Researcher: The target is a death-on-curing family toxin from a type II toxin-antitoxin system of Microbacteriaceae, and the binder is a 91-residue minibinder.

Target sequence: MIVRYLDFETICLINERFCGQGAGVRDRNGVRSVALRPQATWEGADLFPRVVDKAAAYLHGFATTQYFRDGNKRTSFLCATVFIEGNDLIFDGPTIDEAEAFLLSVAAKERSIADVALWLDRYSFGRRAWKRLQAWQDLEDYGHL

Starting binder: SSKRRKKAIKAILSVVDVADFFDVLEDFKEHYQYNPGALELIAEAKKKVEKAAKKFLKAKKEKGGDEKAYQAFVKMVAILANLVEKIKALN

Predicted starting complex, target first:
């Protein structure tokens, strides 16, 4: 399976589009470093083997730094979820308040990349399995007519 | 109307394949293979789906069994939806 990584331009676009007038890159090399982290290898093997592990590297990398002028936490979450959904998974689940509380804990450096991966994993589902479940729920609604 | 509902149920039953529920459970098992808590929940859900699937297949073969088969289908969907919610609640 070929993983679809976020490139520098896409990450910057996410920050610009979703994080307001004060958005923008503060540390260009920092953004590039986080952008490359999910594909890092050690002795020929991925440091972050699963899609959710790679997504956690994006989230942790941007949430724990100030490489953007504004919206580092929001950008971190959006990068992770865009990446998950670009790689044959569906991300569904935390409320806005739950996501915000978790992101604050990551930004406070209370969570490791592994902790982030576990958190993302609970809300990540195979796209095929998810769509099948949604289709069955839609059929149920039709049967209540 | 009741006639419209009975038509809808029959149409639903014609496209429901019990094997697909087990395929979904296998996809979950593979996805969560490194999460022991999720694997336990999936195993529990699988046992419940097996029981409901047997009821579905039996009812589908019975004359006038469409309502029972539909309710078994609804139960299988509910078991999987509940599994998703339980996995989200893991720490």
């Amino acid at each position: 399976m070929i993983v679809r990584y976020l490139d520098f331009e896409t990450i910057c676009l996410i920050n610009e589009r979703f994080c307001g007038q004060g958005a923008g890159v503060r540390d260009r090399n920092g953004v590039r470093s986080v952008a490359l982290r999910p594909q890092a290898t050690w002795e020929g093997a991925d440091l972050f083997p699963r899609v959710v592990d790679k997504a956690a590297a994006y989230l942790h990398g941007f949430a724990t730094t100030q490489y953007f002028r504004d919206g580092n936490k929001r950008t971190s979450f959006l990068c992770a979820t865009v990446f998950i959904e670009g790689n044959d998974l569906i991300f569904d689940g935390p409320t806005i308040d739950e996501a915000e509380a978790f992101l604050l804990s990551v930004a406070a450096k209370e969570r490791s990349i592994a902790d982030v991966a576990l958190w993302l994993d609970r809300y990540s589902f195979g796209r095929r399995a998810w769509k099948r479940l949604q289709a069955w729920q839609d059929l149920e609604d039709y049967g209540h007519l | 109307s009741s006639k419209r509902r009975k038509k809808a149920i029959k149409a639903i039953l014609s496209v429901v394949d019990v094997a697909d529920f087990f395929d979904v459970l296998e996809d979950f098992k593979e996805h969560y293979q490194y999460n022991p808590g999720a694997l336990e929940l999936i195993a529990e859900a699988k046992k419940k789906v097996e029981k409901a699937a047997k009821k579905f297949l039996k009812a589908k073969k019975e004359k006038g069994g469409d309502e029972k088969a539909y309710q078994a289908f609804v139960k299988m969907v509910a078991i999987l939806a509940n599994l998703v919610e339980k996995i989200k609640a893991l720490n």

Where do they meet?

Modeller: Mostly along the target's C-terminal helices and a neighbouring strand. Binder helices 2 and 4 surround target Trp136 and reach the stretch from Asp121 to Phe125, while helix 1 rests against target Leu139 and Tyr142. All structures and binding outcomes here are computed predictions, not measurements.

Researcher: Does the binder gain affinity from p.Ile12Leu + p.Tyr70Arg?

Modeller: No, predicted affinity is about unchanged, so the start remains the running best. In helix 1, Leu12 keeps isoleucine's contact with target Leu139 but loses Tyr142. In helix 4, Arg70 gives up tyrosine's hydrogen bond to the target's Glu140 backbone and only grazes Gly143. Neither lost contact seems essential.

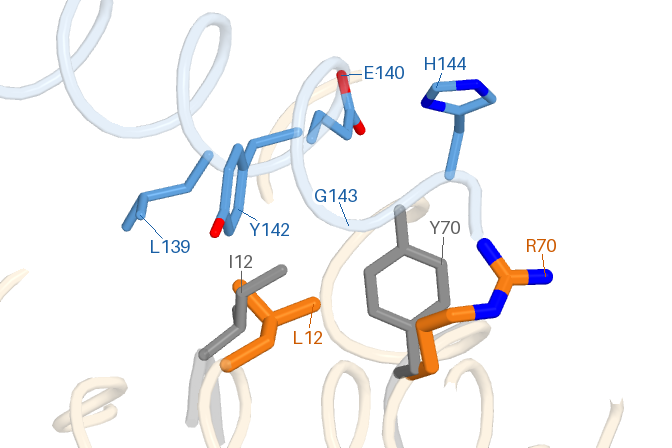
Close-up of p.Ile12Leu + p.Tyr70Arg near target Leu139, Glu140 and Tyr142, with old side chains gray, new ones orange and target residues blue. Throughout, dashed lines are the polar contacts of just the one model drawn; some don't hold up in repeat predictions, and the text doesn't count them.

Researcher: Is p.Phe21Met + p.His31Asn predicted to strengthen or weaken binding?

Modeller: To weaken it greatly, leaving no reliable pose. In helix 2, Phe21 lies against target Trp136, and His31 hydrogen-bonds to target Asp121 and the Ser124 backbone. Losing either ring could loosen the fit, but their effects cannot be separated.

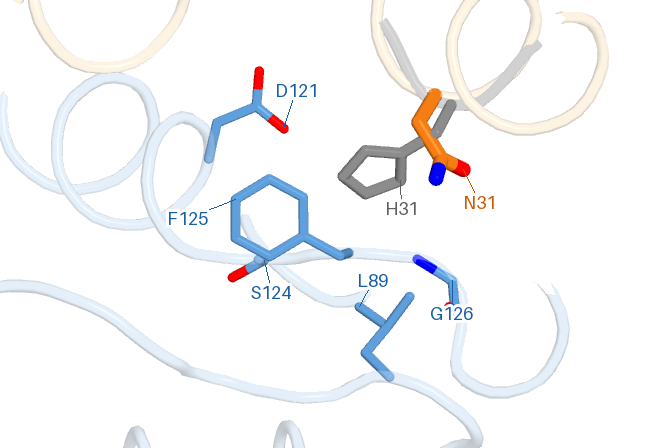
The p.His31Asn substitution, overlaid on the earlier pose, near target Leu89, Asp121 and Ser124.

Researcher: Does p.Asp20Asn + p.Lys88Arg enhance binding?

Modeller: No, predicted binding falls sharply, and the binder's placement becomes uncertain. Binder Asp20 and Lys88 form salt bridges with target Arg132 and Asp92, respectively. Asparagine removes one charge, while the bulkier arginine may fit poorly beside target Tyr123 and Phe125.

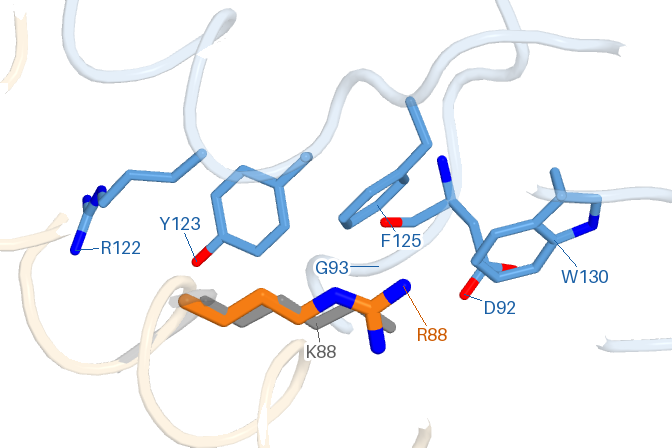
The p.Lys88Arg substitution, overlaid on the earlier pose, near target Asp92, Tyr123 and Phe125.

Researcher: Briefly, p.Leu80Val + p.Leu90Glu and binding?

Modeller: Severely impaired in the prediction, with no dependable complex. Binder Leu80 touches target Trp136, and the loop residue Leu90 meets target Arg122 through packing and a backbone hydrogen bond. Valine has less reach and glutamate is less hydrophobic, so either might cost packing.

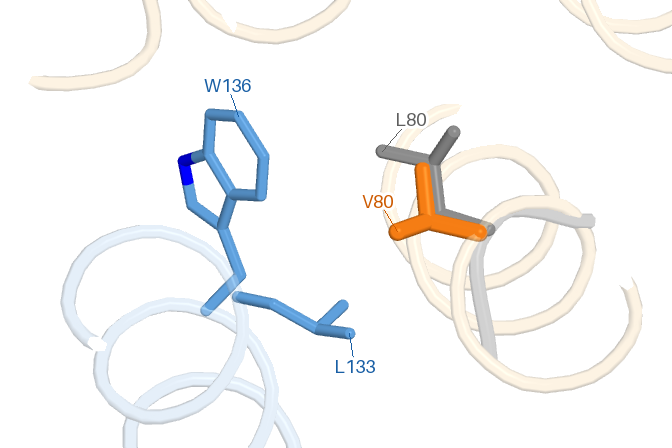
The p.Leu80Val substitution, overlaid on the earlier pose, near target Leu133 and Trp136.

Researcher: Is p.Arg5Leu + p.Leu90Gln a stronger or weaker binder than the running best?

Modeller: Much weaker, as modelled, without a settled pose. Binder Arg5 only brushes target Gly143 and Leu145, which casts suspicion on replacing Leu90. Glutamine could still make the same backbone bond, though, so the contacts offer no clear explanation.

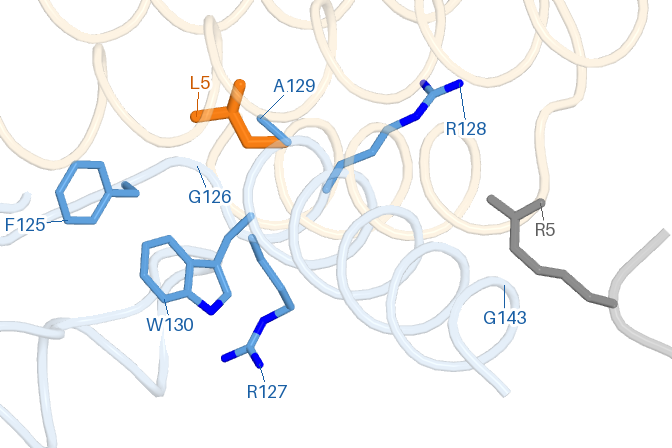
The p.Arg5Leu substitution, overlaid on the earlier pose, with target Phe125, Trp130 and Gly143.

Researcher: Is p.Phe21Trp + p.Leu90Asp a gain-of-affinity variant?

Modeller: No, expected affinity drops steeply, and no trustworthy pose emerges. Tryptophan may be too large for Phe21's place against target Trp136. Aspartate could in principle pair with target Arg122, but it sacrifices leucine's hydrophobic surface.

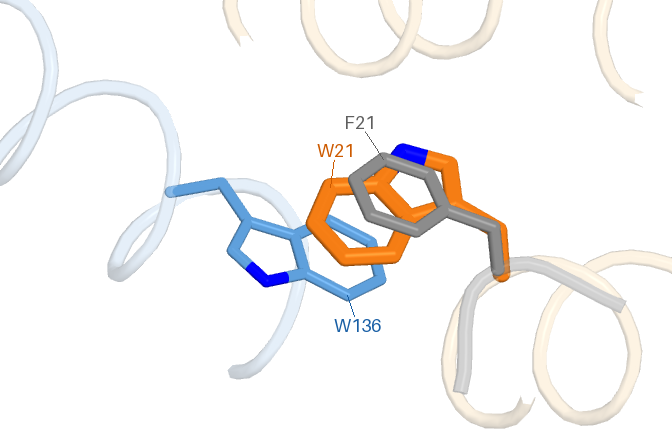
The p.Phe21Trp substitution, overlaid on the earlier pose, beside target Trp136.

Researcher: Should p.Phe21Trp + p.Tyr34Ala strengthen or weaken binding?

Modeller: It is predicted to weaken it greatly, again with uncertain placement. Alanine removes the ring that the binder's loop rests on target Arg50. Trp21 recurs from the previous variant, which suggests crowding at target Trp136 without isolating it.

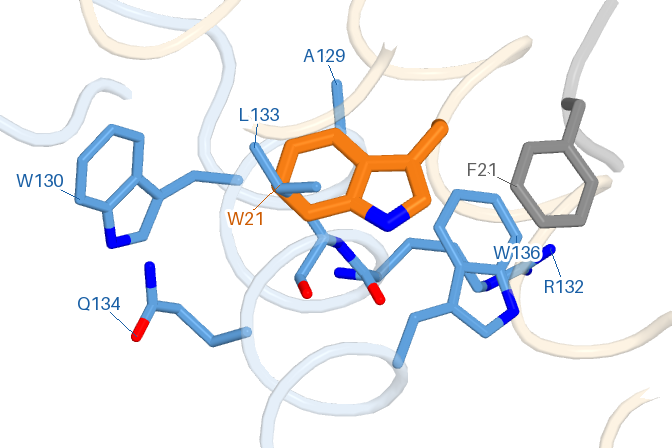
The p.Phe21Trp substitution, overlaid on the earlier pose, near target Arg132, Leu133 and Trp136.

Researcher: Does p.Tyr34Lys + p.Ala81Lys enhance binding?

Modeller: Yes, predicted binding improves, and this becomes the running best. Lys34 keeps tyrosine's contact with target Arg50. In helix 4, Ala81 hardly reaches target Leu133 and Gln137, whereas Lys81 lies against both and hydrogen-bonds to Gln137. A long chain with a polar tip plausibly suits that mixed surface, although either substitution may contribute.

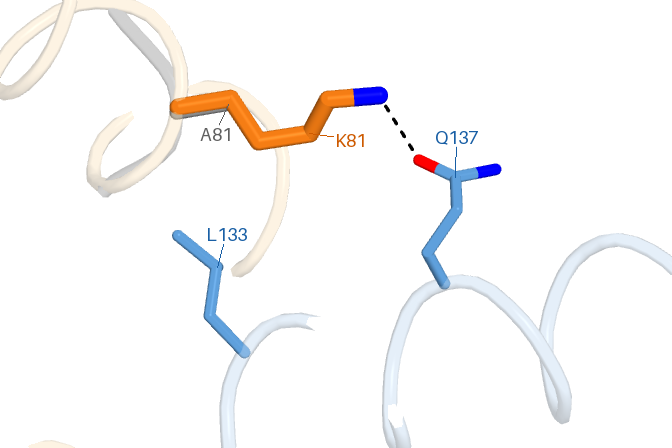
Close-up of p.Ala81Lys with target Leu133 and Gln137.

Researcher: In short, what does p.Asp20Glu + p.Tyr32Trp do to binding?

Modeller: It badly impairs modelled binding and leaves the pose unresolved. In the running best, Asp20 touches target Trp136, while Tyr32 sits against target Asp121 and Phe125 and hydrogen-bonds to the Ser124 backbone. Both replacements are larger, so space may be limiting.

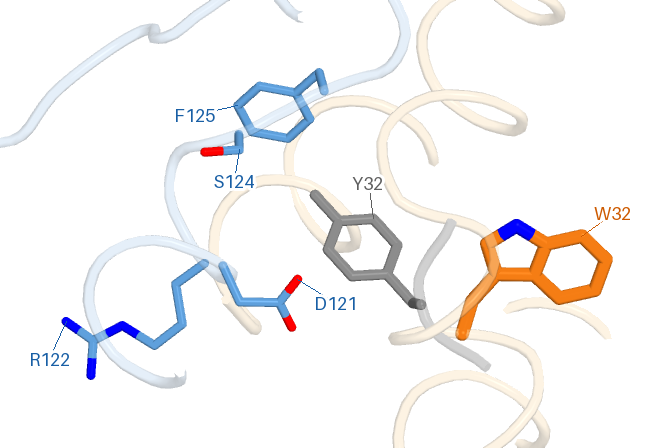
The p.Tyr32Trp substitution, overlaid on the earlier pose, near target Asp121, Ser124 and Phe125.

Researcher: Is p.Tyr32His + p.Lys86Glu stronger or weaker than the running best?

Modeller: Far stronger by prediction, so both substitutions are carried forward with Lys34 and Lys81. His32 keeps tyrosine's contacts and adds hydrogen bonds to the side chain and backbone of target Asp121. Nearby, binder Asp27, Phe28 and Asn35 gain packing, while His31 lets go of target Ser124. Position 86 makes no steady target contact before or after, so the compact, polar histidine is the likelier cause, though it is not isolated.

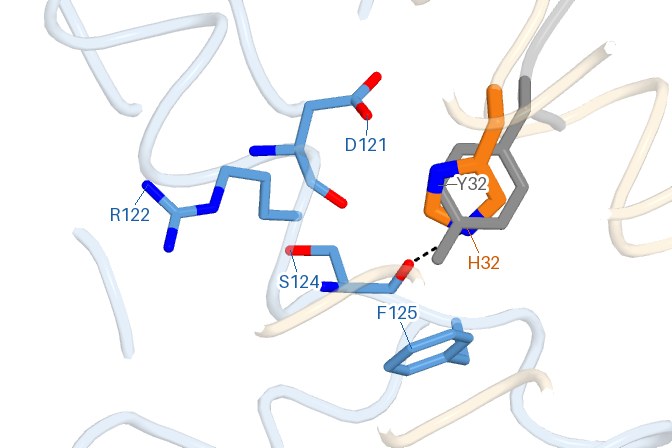
Close-up of p.Tyr32His with target Asp121, Ser124 and Phe125.

Researcher: Does p.Val24Trp + p.His31Asn bring a gain in affinity?

Modeller: No, a large predicted loss, with no convincing pose. Binder Val24 nestles among target Ala129, Arg132 and Trp136, where tryptophan probably lacks room. Asn31 also removes the ring touching target Leu89, as it did in an earlier unfavorable pair.

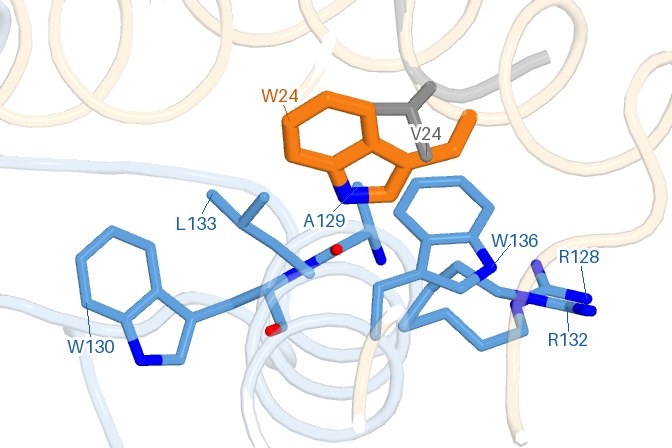
The p.Val24Trp substitution, overlaid on the earlier pose, near target Ala129, Arg132 and Trp136.

Researcher: Is p.Val74Tyr + p.Lys81His expected to strengthen or weaken binding?

Modeller: It is expected to weaken it severely, and the binder cannot be placed reliably. Tyrosine adds bulk where Val74 meets target Glu140, and histidine may lack the flexible reach of Lys81 across target Leu133 and Gln137.

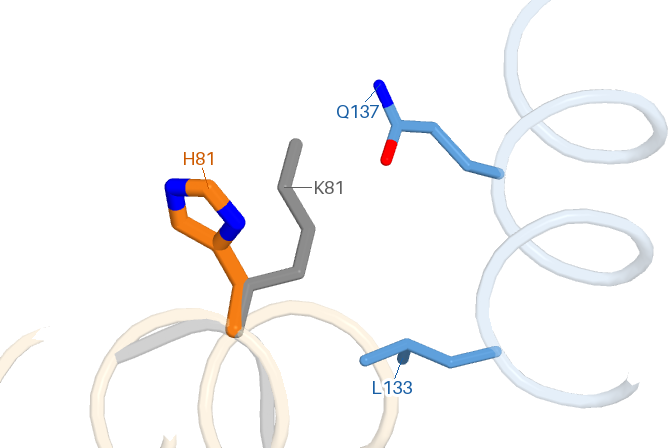
The p.Lys81His substitution, overlaid on the earlier pose, near target Leu133 and Gln137.

Researcher: Is binding enhanced by p.Arg5Thr + p.His32Ile?

Modeller: No, computed binding is much reduced, with no credible pose. Isoleucine's side chain cannot reproduce the hydrogen bonds from His32 to target Asp121 and Ser124. That probably matters more than shortening the binder's peripheral Arg5.

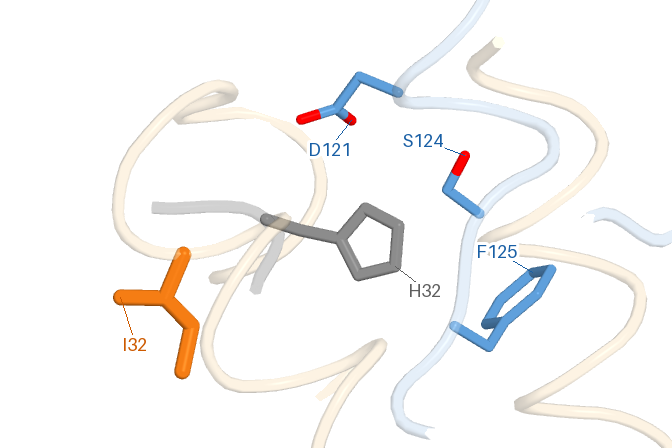
The p.His32Ile substitution, overlaid on the earlier pose, near target Asp121, Ser124 and Phe125.

Researcher: Briefly, p.Asp27His + p.Lys81Gln and binding?

Modeller: Heavily impaired in the prediction, with the arrangement left uncertain. Binder Asp27 touches target Ala129, where a ring may fit poorly. Glutamine is shorter than lysine and uncharged, so it may serve less well against target Leu133 and Gln137.

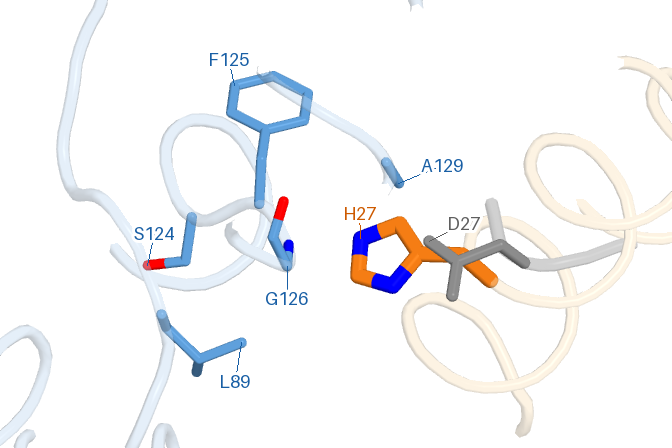
Close-up of p.Asp27His with target Phe125, Gly126 and Ala129.

Researcher: Does p.Phe28Leu + p.Asn35Arg bind more strongly or more weakly than the running best?

Modeller: Far more weakly, as modelled. Phe28 covers target Phe125 and Ala129, whereas Leu28 merely skims Phe125. In the loop, Arg35 trades asparagine's contact with target Leu118 and hydrogen bond to Asp121 for a salt bridge with Asp121, but also approaches the target's positive Arg122. Lost packing and charge repulsion may outweigh the new bridge.

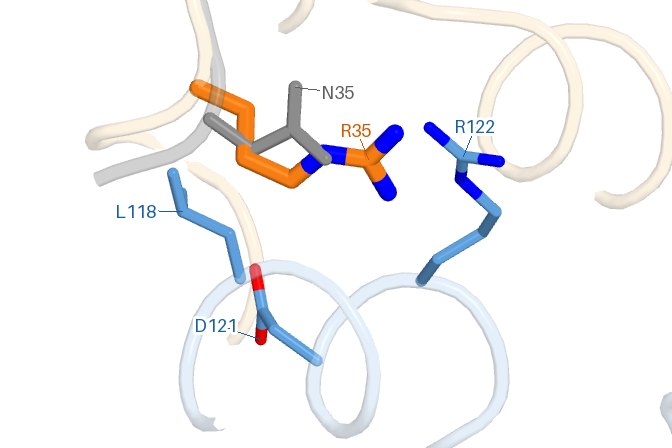
Close-up of p.Asn35Arg with target Leu118, Asp121 and Arg122.

Researcher: Does affinity rise with p.Phe73Leu + p.Leu90Glu?

Modeller: No, predicted affinity is far lower, and the pose is unreliable. Leucine removes the Phe73 ring from target Trp136 and Glu140. Binder Leu90 now offers only a backbone bond to target Arg122, so its contacts do not explain why its replacement keeps accompanying large losses.

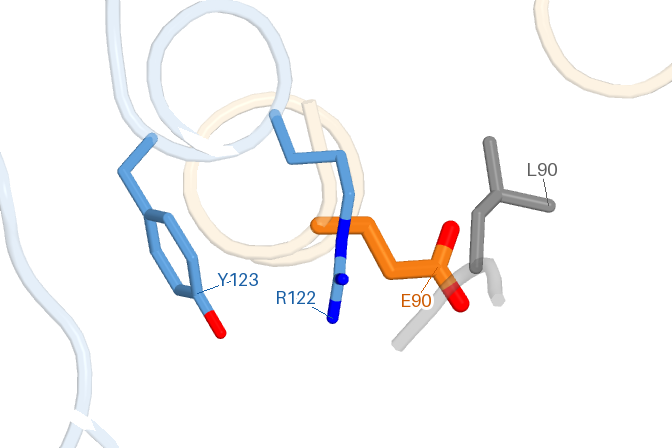
The p.Leu90Glu substitution, overlaid on the earlier pose, near target Arg122 and Tyr123.

Researcher: Is p.Phe73Ile + p.Leu80Gly predicted to strengthen or weaken binding?

Modeller: Neither; predicted binding stays about the same, and the running best stands. Ile73 keeps target Trp136 but loses Glu140, while Gly80 loses Trp136 and scarcely reaches Leu133. New contacts, including binder Val16 with target Trp136 and binder Phe21 with target Leu133, may compensate. This tolerance hints that Glu90 was the greater problem in its pairings.

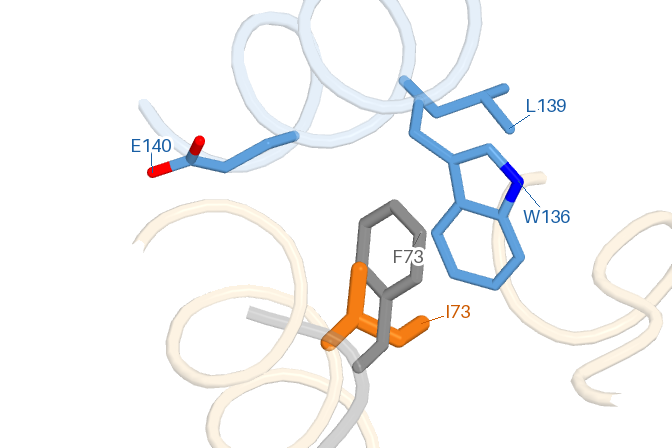
Close-up of p.Phe73Ile with target Trp136, Leu139 and Glu140.

Researcher: Does p.Phe28Trp + p.Lys81Ala enhance binding?

Modeller: No, it greatly reduces predicted binding, leaving no dependable pose. Tryptophan may overfill Phe28's space by target Phe125 and Ala129, and alanine gives up lysine's reach to target Leu133 and Gln137. The starting binder docks with Ala81, so that reversion alone seems an incomplete explanation.

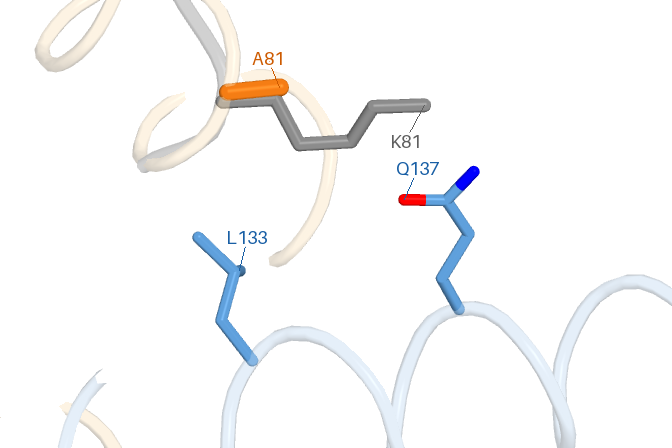
The p.Lys81Ala substitution, overlaid on the earlier pose, near target Leu133 and Gln137.

Researcher: Which design is best overall?

Modeller: The one carrying p.Tyr32His + p.Tyr34Lys + p.Ala81Lys + p.Lys86Glu. It is predicted to bind far better than the start, with a confidently modelled interface.

Final binder: SSKRRKKAIKAILSVVDVADFFDVLEDFKEHHQKNPGALELIAEAKKKVEKAAKKFLKAKKEKGGDEKAYQAFVKMVAILKNLVEEIKALN

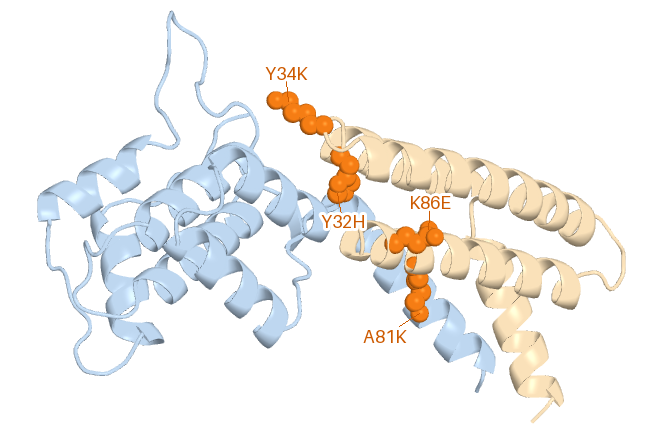
The final complex, with the target pale blue, the binder pale orange and side chains that differ from the start as orange spheres.

Researcher: What does this target want from a binder?

Modeller: The predictions favor close hydrophobic packing around target Trp136, Ala129 and Phe125, supplied by binder Phe21, Val24 and Phe28 with support from helix 4. They favor a compact hydrogen-bonding side chain at binder position 32, histidine here, facing target Asp121 and Ser124, and a long lysine at 81 across target Leu133 and Gln137. The best design also keeps salt bridges from binder Asp20 and Lys88 to target Arg132 and Asp92. Binder positions 12, 70, 73 and 80 appear to allow some change.

The predictions discourage tryptophan at binder positions 21, 24, 28 and 32, a nonpolar residue at 32, arginine at 35 beside target Arg122, asparagine at 31, and polar replacements for Leu90. Because every variant changes two residues, each of these preferences remains an inference.